Scientist: The target is a DUF1636 domain-containing protein: MSLYLQICQSCLPVEDKTLPDDAAFMNLQAALQTAGFEARIVSAPCLGVCSAPTSLTLQSEKRASYIFKDIDLKRDQADIIATCRLYLDSDNGWIEDARECGRLRHLLHAKIPAI

The starting nanobody, numbered sequentially along its chain, is: DVQLVESGGGLVQAGGSLRVSCAASGRDFDDYDYGWFRQAPGKEREFVAAIVYDYDDTYYADSVKGRFTISRDSAKNTVYLQMNSLKPEDTAVYYCAAMPLDKHIRPYIESGYDYWGQGTQVTVSS

All structures and effects on binding here are a model's predictions, presumably reasonable but not measured.

What do K103D and P107L do in the binder's CDR3?

Colleague: They are predicted to weaken binding greatly. Binder Lys103 only grazes the target, whereas Pro107 rests against target His106 and may stiffen the loop. The variant cannot be placed reliably, and neither substitution can be singled out. The starting design remains the template on which we build.

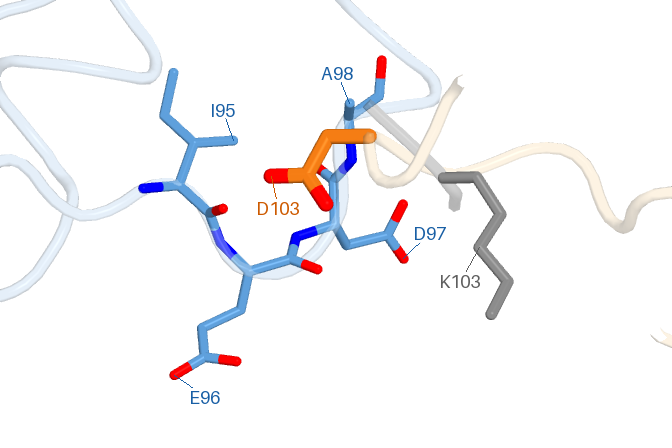
K103D overlaid on the template's pose near target Glu96 and Asp97, with the old side chain gray, the new one orange and target residues blue. These views use one predicted model apiece and draw its polar contacts as dashes; the discussion ignores those that don't recur across predictions.

Scientist: What about D57Y in CDR2 with L101R in CDR3?

Colleague: This step is predicted to impair binding severely, so the template stays. Binder Asp57 forms salt bridges with target Arg75 and Arg103, while binder Leu101 lies against target Arg99 and Arg105. The new contacts are uncertain, but removing an acid and adding a positive charge plausibly suits this arginine-rich surface poorly.

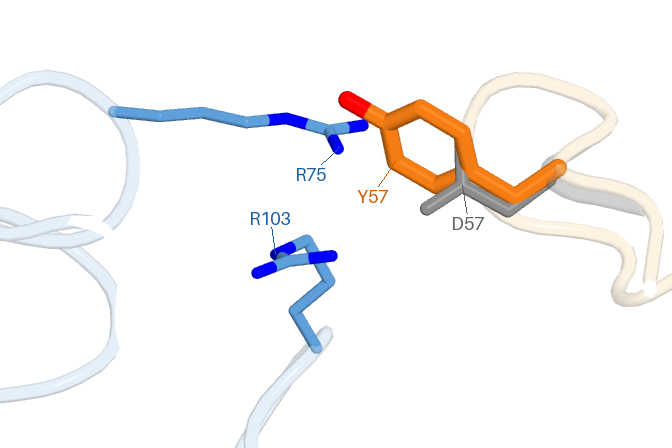
D57Y overlaid on the template's pose, with target Arg75 and Arg103.

Scientist: And H104W alone, in CDR3?

Colleague: It is predicted to strengthen binding greatly, and the variant becomes the template. Binder His104 sits among target Tyr66, Phe68, Ala98, Arg105 and Leu108. Tryptophan keeps those neighbours and adds packing against target Ile95, Cys101 and Leu104, while the hydrogen bond moves from the backbone of target Leu104 to that of Ile95. The larger ring probably fills this mostly hydrophobic pocket better. Nearby, binder Leu101 gains a backbone hydrogen bond with target Arg99, and binder Arg106 loses its bond to the backbone of target Leu107.

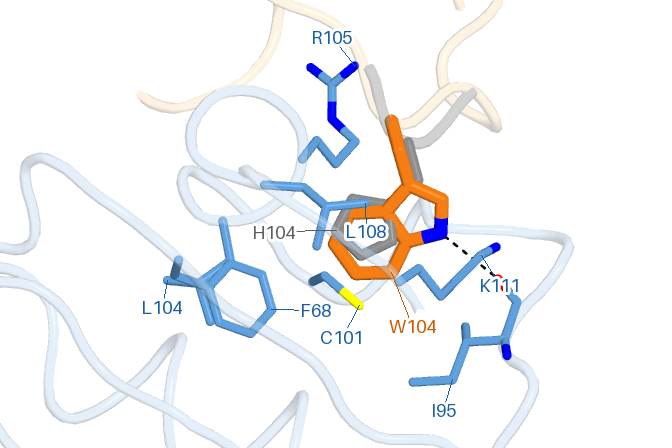
H104W among target Phe68, Ile95, Cys101, Leu104 and Leu108.

Scientist: How do P100L and P107R fare in the same loop?

Colleague: They are predicted to weaken binding, and neither is kept. Binder position 100 only brushes target Arg105 with either side chain. Binder Arg107 gives up proline's packing against target His106 and finds no lasting partner. Binder Ile105 also loses its backbone hydrogen bond to that histidine, and new contacts there from binder Asp54 and Tyr59 apparently do not compensate.

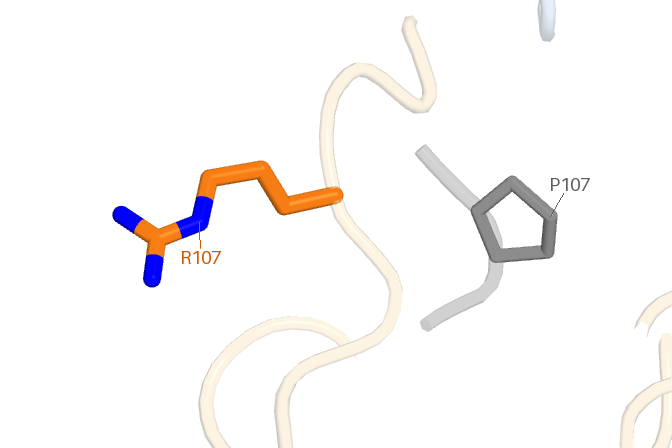
P107R, with the old binder overlaid on the new pose and no target residue close enough to draw.

Scientist: What happens with Y55F in CDR2 plus W104K?

Colleague: The prediction is much weaker binding, with no dependable pose, so both are dropped. Phenylalanine lacks the hydroxyl with which binder Tyr55 can hydrogen-bond to target Asp79, and lysine offers a charge to the greasy pocket that tryptophan fills. Either could be costly.

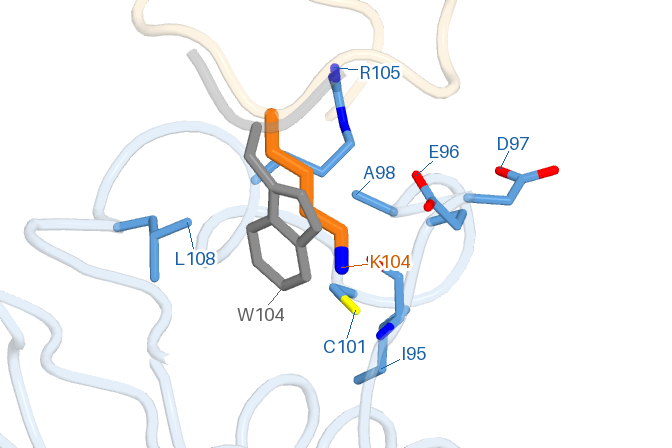
W104K overlaid on the template's pose near target Ile95, Ala98 and Leu108.

Scientist: And D33P in CDR1 with R106E in CDR3?

Colleague: Together they are predicted to impair binding sharply, leaving the template unchanged. Binder Asp33 pairs with target Arg105, and binder Arg106 with target Asp70. Neither replacement could keep its salt bridge, though where the variant sits is unclear.

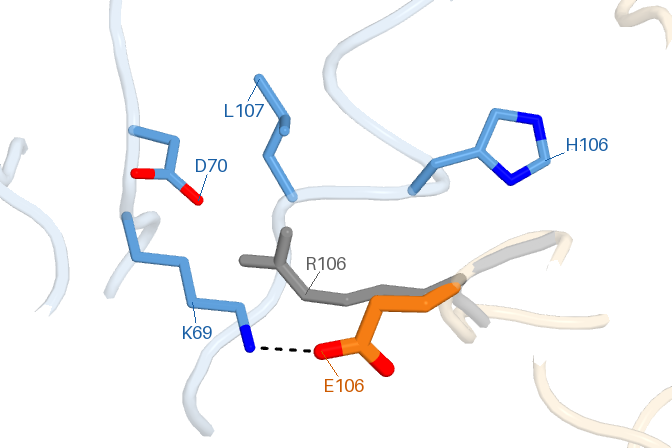
R106E with target Lys69, Asp70, His106 and Leu107.

Scientist: What do Y53T and D54E do in CDR2?

Colleague: They are predicted to leave binding about the same, so the template holds. Binder position 53 hardly reaches the target either way. The longer Glu54 preserves aspartate's salt bridge to target Arg105 and contact with Gly102, and also reaches target Arg103 and hydrogen-bonds to His106. Keeping the charge may matter more than adding contacts.

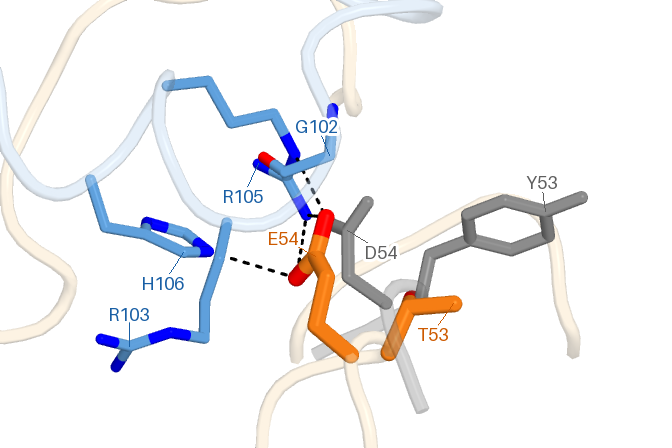
D54E and Y53T with target Gly102, Arg103, Arg105 and His106.

Scientist: How about K103R with W104P?

Colleague: Binding is predicted to weaken greatly, and the pair is set aside. No trustworthy arrangement emerges. K103R conserves the charge of a peripheral binder residue, so I suspect the proline, which removes the pocket-filling ring and constrains the backbone, but this step does not separate them.

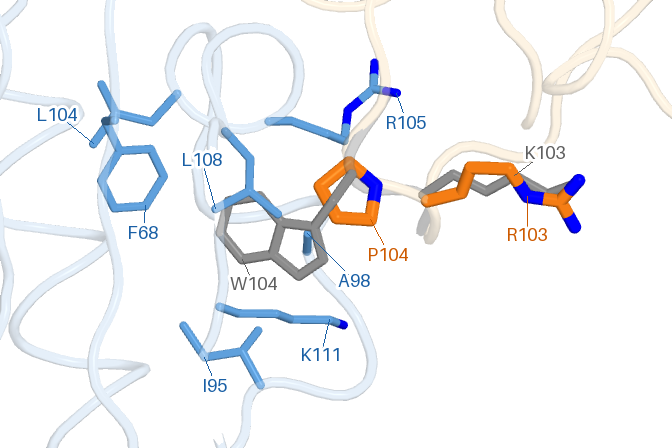
W104P and K103R with target Phe68, Ile95, Ala98 and Arg105.

Scientist: And I105E with R106S, in CDR3?

Colleague: This pair is predicted to improve binding, and both join Trp104 in the template. Binder Glu105 keeps isoleucine's main-chain hydrogen bonds to target Arg105 and His106. Binder Ser106 gives up arginine's salt bridge to target Asp70, but also removes a positive charge from beside target Lys69. Less repulsion from a basic surface may explain the gain, although neither substitution can take the credit alone.

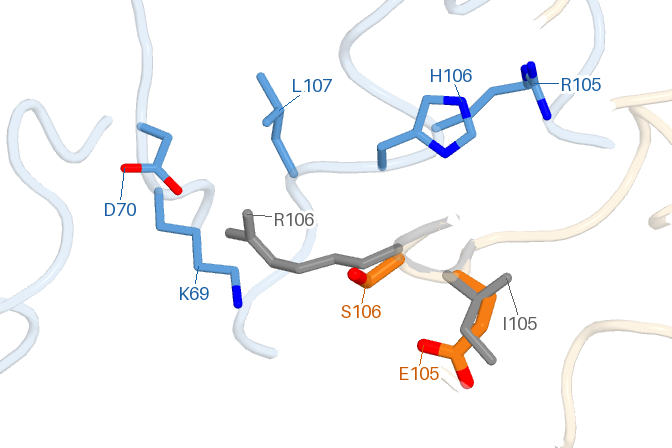
R106S and I105E with target Lys69, Asp70, Arg105 and His106.

Scientist: What does S106L then do?

Colleague: It is predicted to impair binding greatly, so serine stays. Binder Ser106 just skims target His106, and leucine makes only glancing contact with that residue and target Lys69. The contacts do not explain so large an effect.

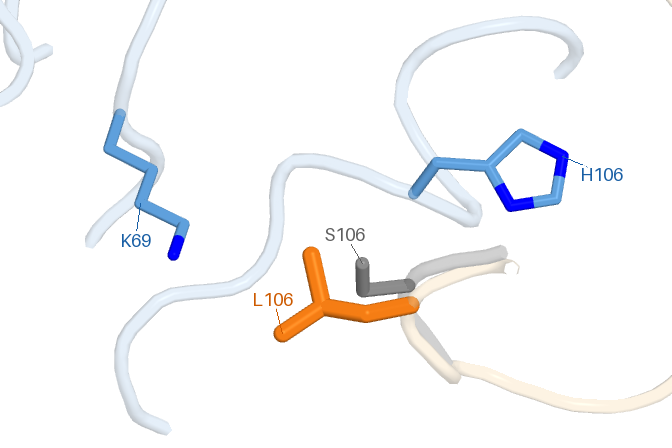
S106L with target Lys69 and His106.

Scientist: What about L101K?

Colleague: Much weaker binding is predicted, and leucine is retained. Binder Lys101 keeps the backbone hydrogen bond to target Arg105 but loses leucine's packing against it. A positive charge probably sits poorly beside these arginines, even though binder Asp102 gains a salt bridge to target Arg99.

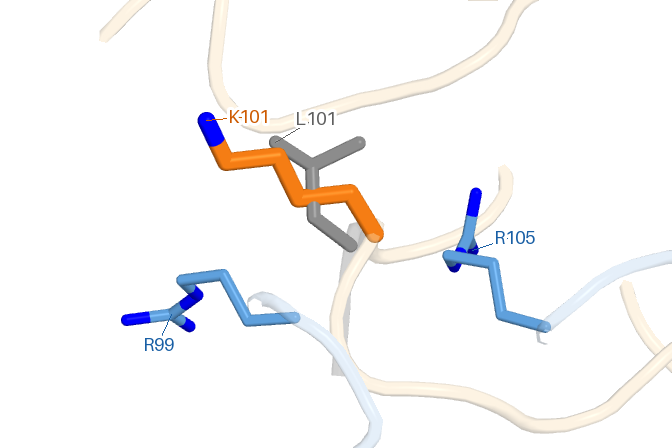
L101K with target Arg99 and Arg105.

Scientist: How does W104L fare?

Colleague: It is predicted to weaken binding sharply, so the template keeps tryptophan. The binder's leucine still touches target Tyr66, Ala98, Arg105 and Leu108, but loses Phe68, Ile95, Cys101 and Leu104, along with the hydrogen bond to Ile95. Hydrophobicity without enough reach seems insufficient.

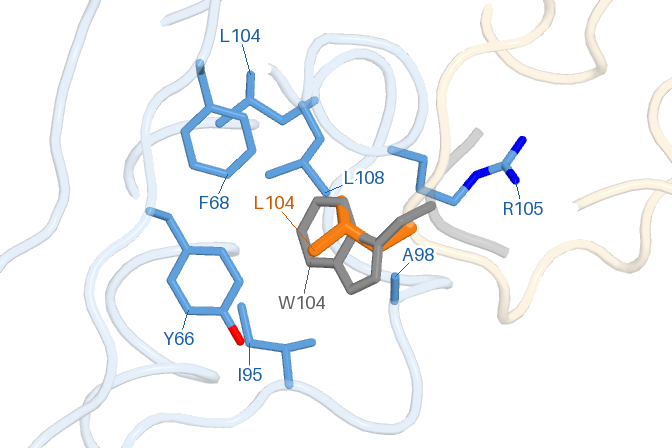
W104L among target Tyr66, Phe68, Ile95 and Leu108.

Scientist: And V52R, in CDR2?

Colleague: That substitution is predicted to impair binding severely and is not kept. Like valine, binder Arg52 lies against target His106, and it adds a hydrogen bond to the backbone of target Gly102. However, binder Asp54 loses its salt bridge to target Arg105, and binder Tyr55 its hydrogen bond to target Asp79. The long, charged side chain seems to unsettle its neighbours.

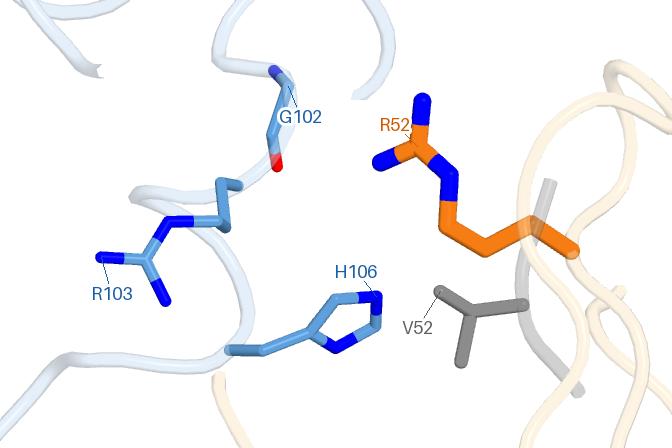
V52R with target Gly102, Arg103 and His106.

Scientist: What comes of D33K with W104R?

Colleague: They are predicted to weaken binding greatly, and the template stands. The pose is unresolved, but binder Lys33 would replace attraction to target Arg105 with repulsion, and binder Arg104 would bring a charge into the hydrophobic pocket.

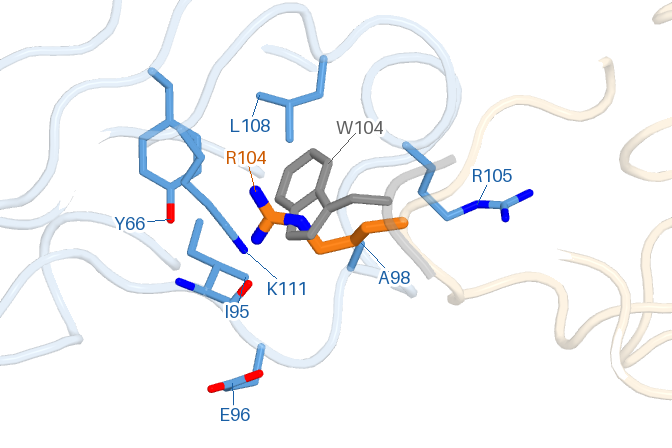
W104R overlaid on the template's pose near target Tyr66, Ile95, Arg105 and Leu108.

Scientist: And D54Y with W104F?

Colleague: Binding is predicted to be heavily impaired, so neither is adopted. Binder Phe104 touches the same pocket residues as tryptophan but cannot donate the hydrogen bond to target Ile95. Binder Tyr54 trades the salt bridge with target Arg105 for a hydrogen bond to the backbone of target Arg99, and binder Tyr55 loses hold of target Asp79. Either substitution, or both, could be responsible.

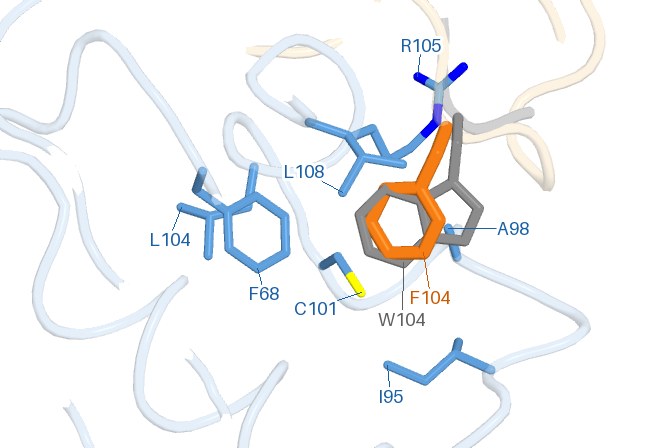
W104F among target Phe68, Ile95, Cys101 and Leu108.

Scientist: Which design comes out best overall?

Colleague: The one carrying H104W, I105E and R106S. It is predicted to bind much more strongly than the start, with moderate confidence in its modelled interface. Its sequence is: DVQLVESGGGLVQAGGSLRVSCAASGRDFDDYDYGWFRQAPGKEREFVAAIVYDYDDTYYADSVKGRFTISRDSAKNTVYLQMNSLKPEDTAVYYCAAMPLDKWESPYIESGYDYWGQGTQVTVSS

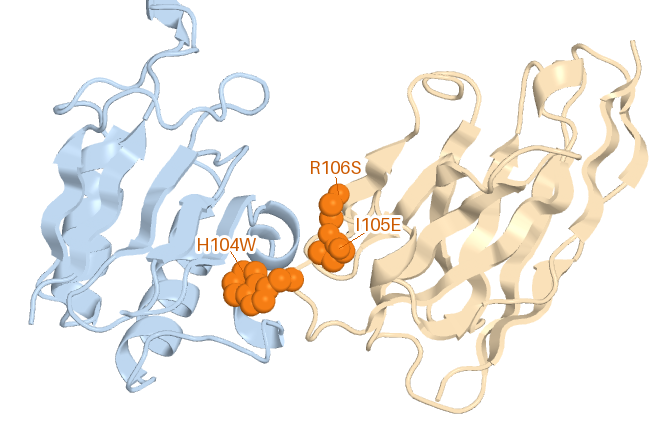
The whole final complex, with the target pale blue, the binder pale orange, and H104W, I105E and R106S as orange spheres.

Scientist: So what does this target want from a binder?

Colleague: The predictions favor tryptophan at binder position 104, filling the pocket around target Phe68, Ile95 and Leu108 while donating a hydrogen bond. They also favor acids at binder positions 33 and 54, facing target Arg105, and at 57, facing target Arg75, although that evidence comes from paired substitutions. Binder Leu101 supplies nonpolar packing against target Arg105, binder Val52 and Pro107 do the same at target His106, and binder Tyr55 hydrogen-bonds to target Asp79. Binder positions 101, 102 and 105 hold on through their backbones, and glutamate at 105 with a small serine at 106 is the preferred combination.

The predictions argue against smaller or charged residues at binder position 104, leucine at 106, and added positive charge at 52 or 101, close to the target's arginines.